Scientist: The target is an ECF sigma factor from Myoviridae sp. ctzS633.

Target sequence: MNIRTDFTAPEVEYFREQCNFTRQQRAIFDLRVSDHSIIEVCDLLHISEATVGREIQKIKHKIVRVL

Starting minibinder: DDEEEFEEYLEQLIKKLRRMIKRAKSEEEKKILREIIKVLEEIKSVSDDDIEAFKELLRRLQRLAAEAGGFPKIVLFIKFIIILLVAEIKAAAR

Computed backbone of the complex, before any changes:
């Protein structure tokens, strides 16, 4: 059971369509939906943990808006 | 830091759920929404280190998601709450 990856493809696409993610936020979102750790996101995107943390916070706020 | 954000999310989600109840068309939908609010209220009173209490609330949310299978928007809402709660459980377990 992996609750964090239980969003269906239509639900993930709904968030992509409605949340108005920046290019960076979209990349972070896609990696997190695919169950990559924060450290893996930092490595793959070549950005700091501080930056990833701030952008994830913005992503969560955008998701709440469209629930 | 995440803990402060978590409580802000709880308050925002409760407000949205109350609005959804007002607009709900069936008693089945209203009942599920009220149970979700009850879970969120109980999460607010759980001690930060009480991992077993958080896990029990997680199990209740999973049951509610199964009951809400006919209401896609409610299922999506519950899934988001579960993501937030799993993050809290992991932080508490560290």
């Amino acid at each position: 059971m992996n609750i964090r990856t239980d969003f269906t493809a239509p639900e993930v696409e709904y968030f992509r369509e409605q949340c108005n993610f920046t290019r960076q936020q979209r990349a972070i979102f896609d990696l997190r939906v695919s169950d990559h750790s924060i450290i893996e996101v930092c490595d793959l995107l070549h950005i700091s943990e501080a930056t990833v943390g701030r952008e994830i916070q913005k992503i969560k706020h955008k998701i709440v808006r469209v629930l | 830091d995440d803990e402060e954000e978590f409580e802000e999310y709880l308050e925002q989600l409760i407000k949205k759920l109350r609005r959804m109840i007002k607009r709900a068309k069936s008693e089945e939908e209203k009942k599920i929404l009220r149970e979700i609010i009850k879970v969120l209220e109980e999460i607010k009173s759980v001690s930060d280190d009480d991992i077993e209490a958080f896990k029990e609330l997680l199990r209740r949310l999973q049951r509610l998601a199964a009951e809400a299978g006919g209401f896609p928007k409610i299922v999506l809402f519950i899934k988001f709450i579960i993501i937030l709660l799993v993050a809290e459980i992991k932080a508490a377990a560290r």

Colleague: Every structure and effect here is a computed prediction, with no experimental confirmation.

Scientist: Is predicted binding worse or better with A87→D in the binder?

Colleague: Better, so it carries forward. A87, in the binder's helix 4, has no stable contact. Aspartate forms a salt bridge with target K60 and a hydrogen bond to the backbone of target M1, while binder K16 gains one to the backbone of target V64. Giving the target's lysine an oppositely charged partner probably helps.

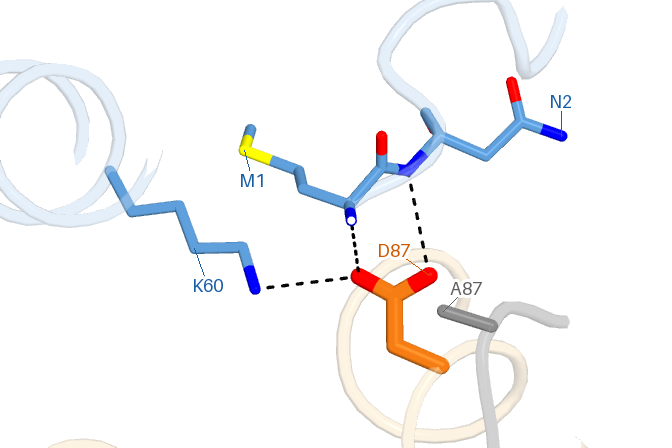
A87→D near target M1, N2 and K60, with the old side chain gray, the new one orange and target residues blue. These views use one predicted model apiece and draw its polar contacts as dashes; the discussion ignores those that don't recur across predictions.

Scientist: Does K73→R/I83→M improve modelled binding, or is it a liability?

Colleague: It improves it, and both substitutions stay. In helix 4, K73 only grazes target L67, whereas arginine, with more hydrogen-bond donors, engages the backbone of target V66 and L67. At 83, isoleucine contacts target M1, N2, I3 and F7, while methionine contacts M1 and K60. Helix 1 contacts also rearrange, and neither substitution can take sole credit.

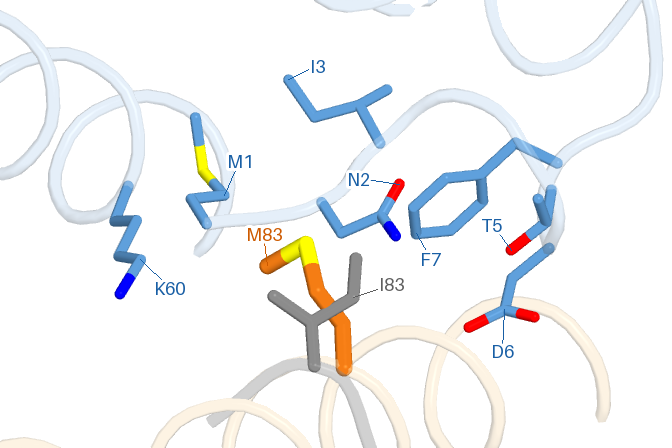
I83→M near target M1, I3, F7 and K60.

Scientist: Can you tell me whether E5→F damages the predicted interface?

Colleague: No, binding likely holds, and the best design so far keeps E5. This helix 1 residue rests against target Q57 as either glutamate or phenylalanine, so the ring seems to find nothing extra.

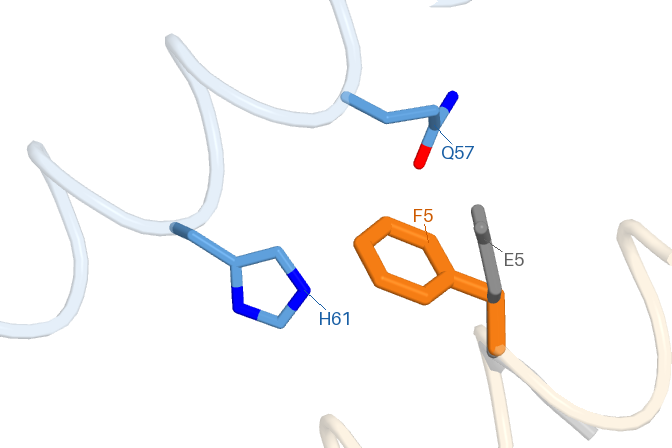
E5→F near target Q57 and H61.

Scientist: Judge the K79→Y variant: does predicted binding drop?

Colleague: Yes, it drops sharply. K79, in helix 4, forms a salt bridge with target E11 and a hydrogen bond to the backbone of target D6. Tyrosine still lies against D6 and F7 but makes neither polar interaction. This acidic patch appears to need a positive charge.

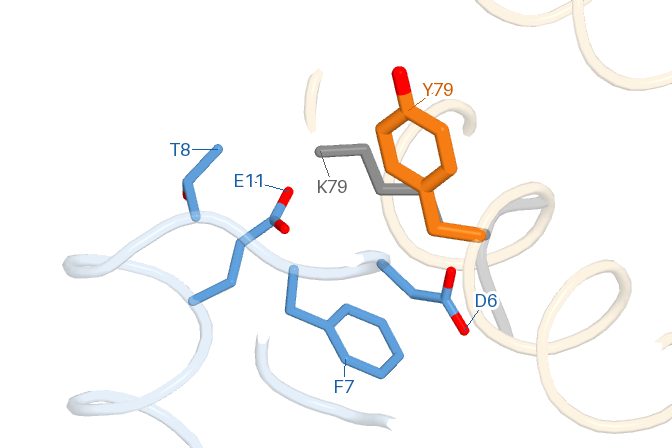
K79→Y near target D6, F7 and E11.

Scientist: Can L76→F/K79→R be regarded as beneficial for engaging the target?

Colleague: No, it is predicted to be highly detrimental. L76, in helix 4, nestles among target F7, E11, Y14, F15 and L67, and K79 pairs with E11. The variant yields no reliable bound arrangement, so its contacts can't be read. Phenylalanine may crowd the leucine's pocket, but this pair alone can't assign blame.

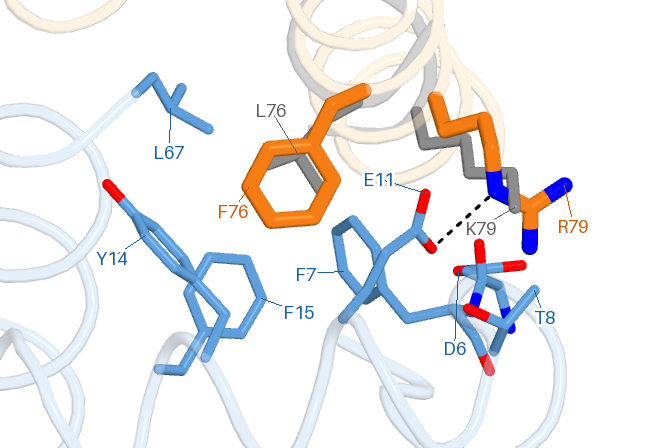
L76→F/K79→R near target F7, E11, Y14, F15 and L67.

Scientist: Is binding expected to be worse or better with L76→W alone?

Colleague: Much worse. Again the binder can't be placed with confidence. My inference is that tryptophan's rigid double ring is too large for the mostly hydrophobic pocket that leucine fills.

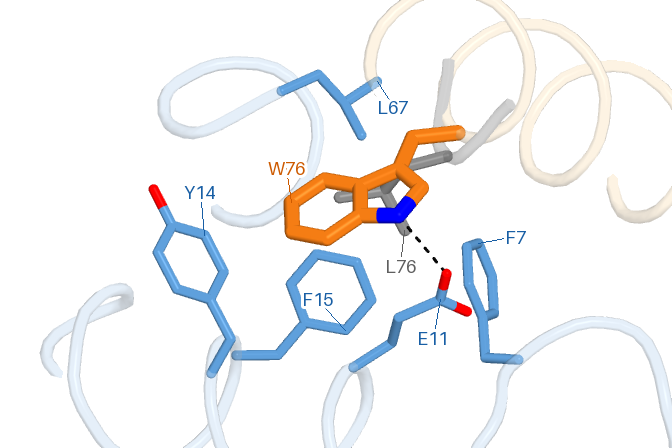
L76→W near target F7, Y14, F15 and L67.

Scientist: Does E5→G/L84→F help predicted binding or hurt it?

Colleague: It hurts badly. Glycine gives up the contact with target Q57, while position 84, in helix 4, touches target K60 with either side chain. Binder Q12 even gains contact with target V64, so the contacts hardly explain the loss. Glycine could loosen helix 1, or phenylalanine could fit poorly; the two aren't separated.

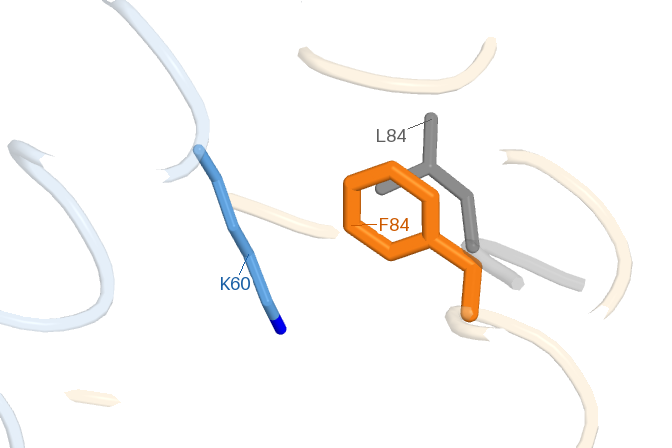
L84→F beside target K60.

Scientist: Would K90→E damage the interface?

Colleague: No, predicted binding holds, and K90 stays. Near the end of helix 4, the lysine only brushes target N2, and glutamate has no lasting contact. Reversing a charge this peripheral seems to matter little.

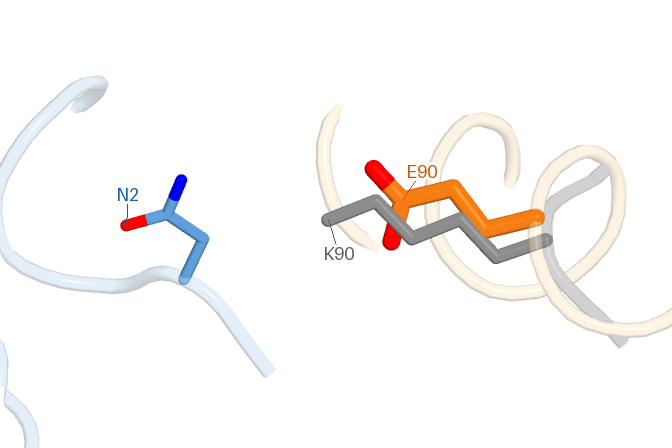
K90→E near target N2.

Scientist: Judge the F80→Y variant: does computed binding fall?

Colleague: Yes, it falls. F80, in helix 4, lies against target K60, I63, V64 and L67. Tyrosine keeps the last three and hydrogen-bonds to the K60 backbone, but binder K79 loses its bond to the target's D6 backbone. The added hydroxyl may be awkward in this greasy site, even with a partner.

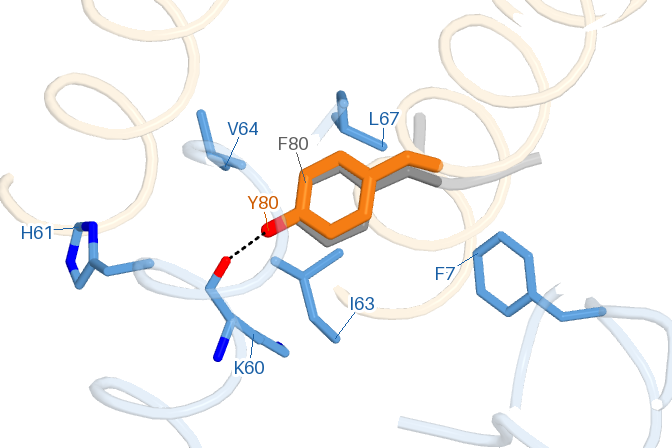
F80→Y near target K60, I63, V64 and L67.

Scientist: Can K16→Y be considered beneficial?

Colleague: No, it is strongly detrimental in the prediction. K16, in helix 1, touches target L67. Tyrosine contacts V64 instead, and binder Y9 loses a hydrogen bond to the target's Q57 backbone. Perhaps the ring displaces helix 1, where a flexible lysine can adapt to the target's C-terminal end.

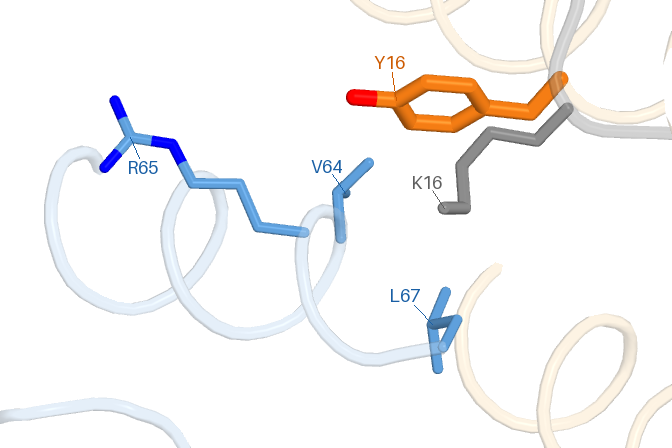
K16→Y near target V64, R65 and L67.

Scientist: Is modelled binding worse or better with Q12→N?

Colleague: Worse. Q12, in helix 1, just reaches target H61 and V64, and the shorter asparagine makes no consistent contact. Reach may matter, though such faint contacts are a thin explanation.

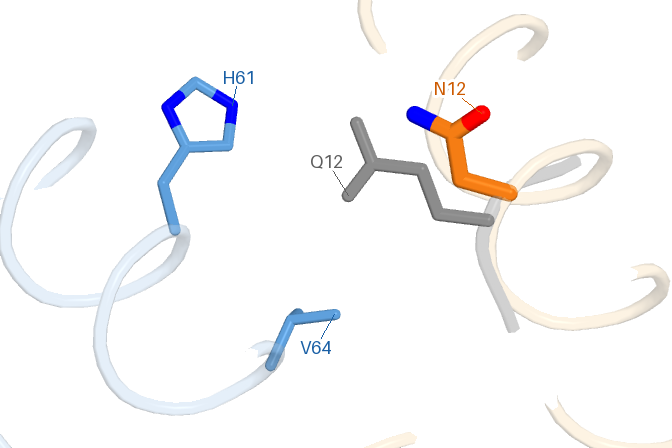
Q12→N near target H61 and V64.

Scientist: Does L76→A improve predicted binding, or is it a liability?

Colleague: It's a severe liability. Alanine retains only the contact with target E11, losing F7, Y14, F15 and L67, and presumably leaves the pocket empty. With the aromatic variants also faring badly, this site seems to want something of leucine's size.

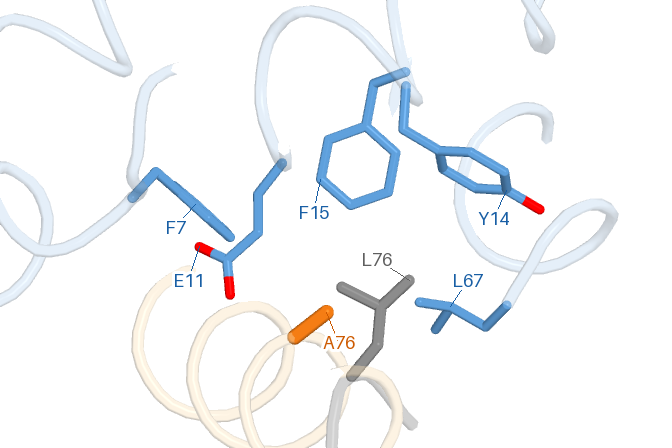
L76→A near target F7, E11, Y14, F15 and L67.

Scientist: Can you tell me whether F80→V harms the interface?

Colleague: No, it likely benefits binding, and this becomes the best design so far. Valine keeps target I63 and L67, gives up K60 and V64, and adds F7. Elsewhere, binder Q12 meets target V64, binder K16 hydrogen-bonds to the target's R65 backbone, and binder M83 moves from target K60 to F7. A compact hydrophobic residue may let the surfaces settle together better than either ring does.

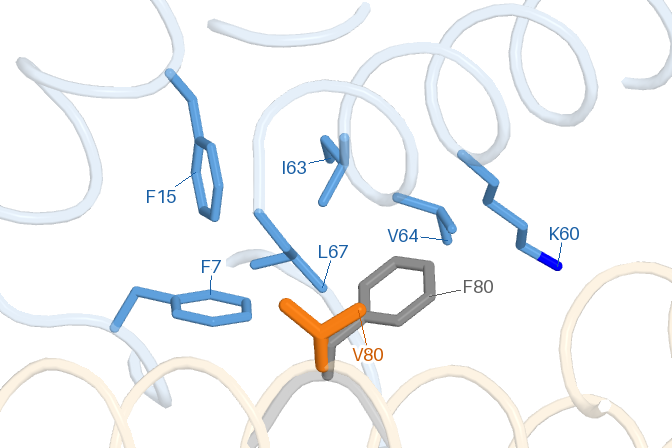
F80→V near target F7, I63, V64 and L67.

Scientist: Judge the M83→W variant: does predicted binding drop?

Colleague: Yes, it drops. Methionine now rests against target F7, while tryptophan abandons it for K60 and I63. The bulky ring probably can't sit where the flexible chain does, and its new contacts don't seem to compensate.

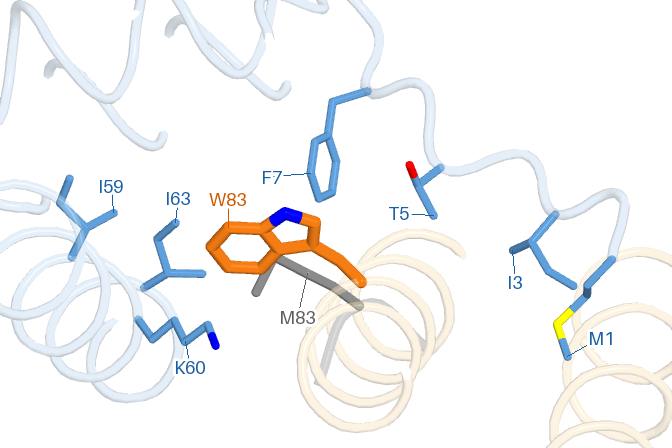
M83→W near target F7, K60 and I63.

Scientist: Can D87→V be regarded as beneficial for target engagement?

Colleague: No, the prediction is that it's detrimental. Aspartate's salt bridge with target K60 disappears, and valine scarcely reaches that lysine. Since both alanine and valine fare worse than aspartate, the negative charge is probably what counts.

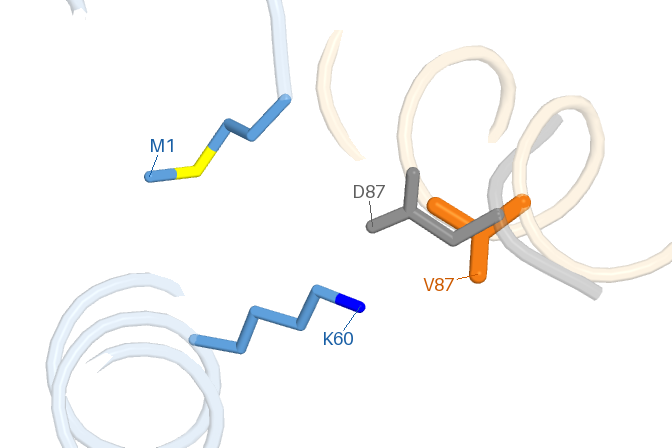
D87→V near target M1 and K60.

Scientist: With V80 now in place, is predicted binding worse or better with K90→E?

Colleague: Neither; it is essentially unchanged, and the lysine remains. Neither side chain holds a contact with the target, which again suggests that position 90 lies outside the working interface.

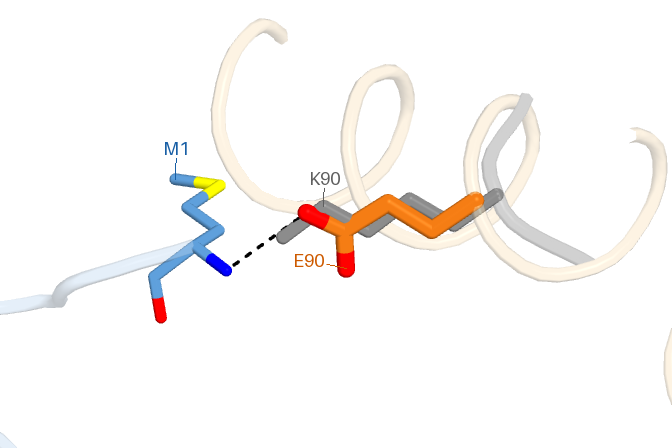
K90→E near target M1.

Scientist: Is K79→R on its own an improvement or a liability?

Colleague: Neither; it's predicted to be neutral, so K79 stays. Arginine keeps the salt bridge with target E11 and the contact with F7, but loses the hydrogen bond to the D6 backbone. Charge therefore seems more important than that bond. This also casts suspicion on L76→F in the earlier pair, although that variant still had F80.

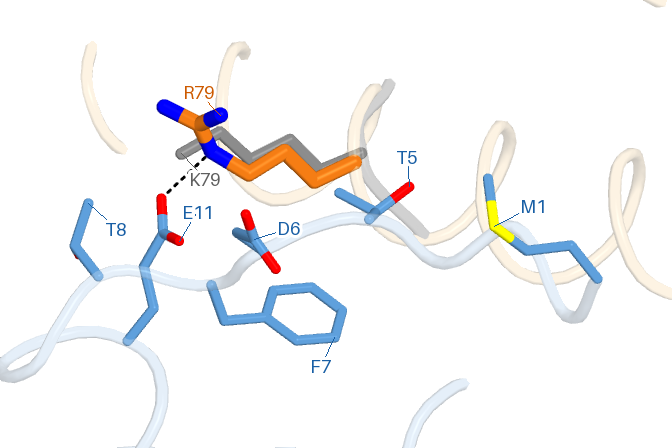
K79→R near target D6, F7 and E11.

Scientist: Would F77→I/M83→D damage the interface?

Colleague: Yes, binding likely suffers. Position 77, in helix 4, touches target L67 with either side chain. Aspartate at 83 keeps target F7 and adds M1 and D6, but brings its negative charge close to D6's. Binder K16 also switches its hydrogen bond from the target's R65 backbone to L67's. Repulsion is a plausible cause, though F77→I may contribute.

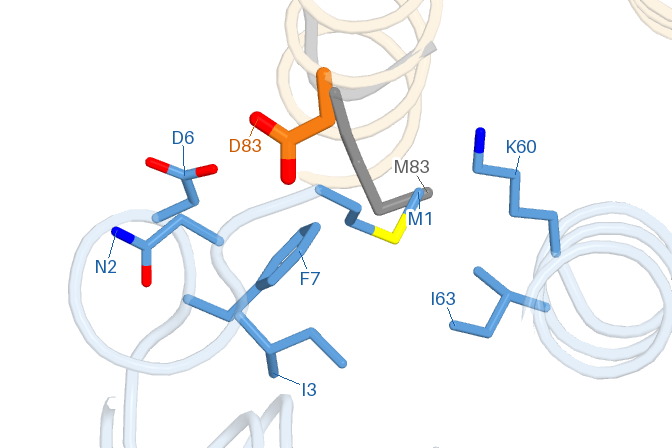
M83→D near target M1, D6 and F7.

Scientist: Judge the E5→H variant: does modelled binding decline?

Colleague: No, it holds steady, and E5 is retained. Glutamate and histidine both only skim target Q57. Together with the phenylalanine result, that suggests a tolerant position at the rim.

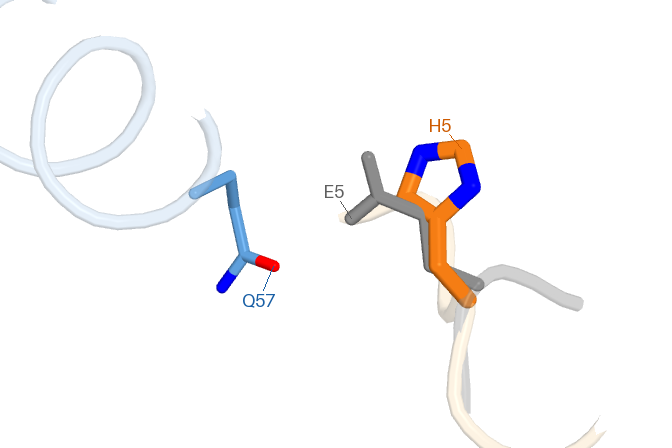
E5→H near target Q57.

Scientist: Which design comes out best overall?

Colleague: The one carrying K73→R/F80→V/I83→M/A87→D. It is predicted to bind far better than the starting design, with a confidently modelled interface.

Final sequence: DDEEEFEEYLEQLIKKLRRMIKRAKSEEEKKILREIIKVLEEIKSVSDDDIEAFKELLRRLQRLAAEAGGFPRIVLFIKVIIMLLVDEIKAAAR

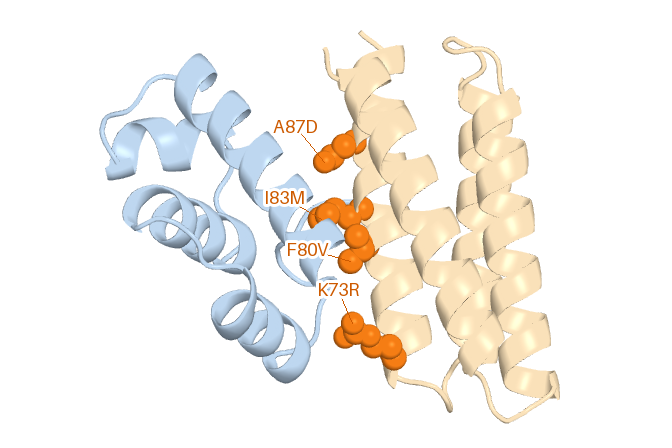
The final complex, with the target pale blue, the binder pale orange and side chains that differ from the start as orange spheres.

Scientist: What does this target want from a binder?

Colleague: The predictions favor a closely fitted hydrophobic center on helix 4. Binder L76 fills the pocket around target F7, Y14, F15 and L67, a compact valine at 80 meets F7, I63 and L67, and M83 lies against F7. Binder F77 and L84 flank these, touching target L67 and K60 respectively.

Around that center, they favor matched charges: lysine or arginine at 79 for target E11, and aspartate at 87 for target K60. Binder R73 hydrogen-bonds to target Y14 and the V66 and L67 backbone, though its benefit is only seen together with M83. On helix 1, Y9, Q12 and L13 cover target V64, and K16 reaches R65. Position 90 tolerates charge reversal, and position 5 accepts phenylalanine or histidine.

The predictions argue against shrinking or enlarging L76, tyrosine at 16, 79 or 80, tryptophan at 83, shortening Q12, and removing the charge at 87. Less certainly, because they come paired with other substitutions, they also disfavor glycine at 5, phenylalanine at 84, isoleucine at 77, and an acidic residue at 83 beside target D6.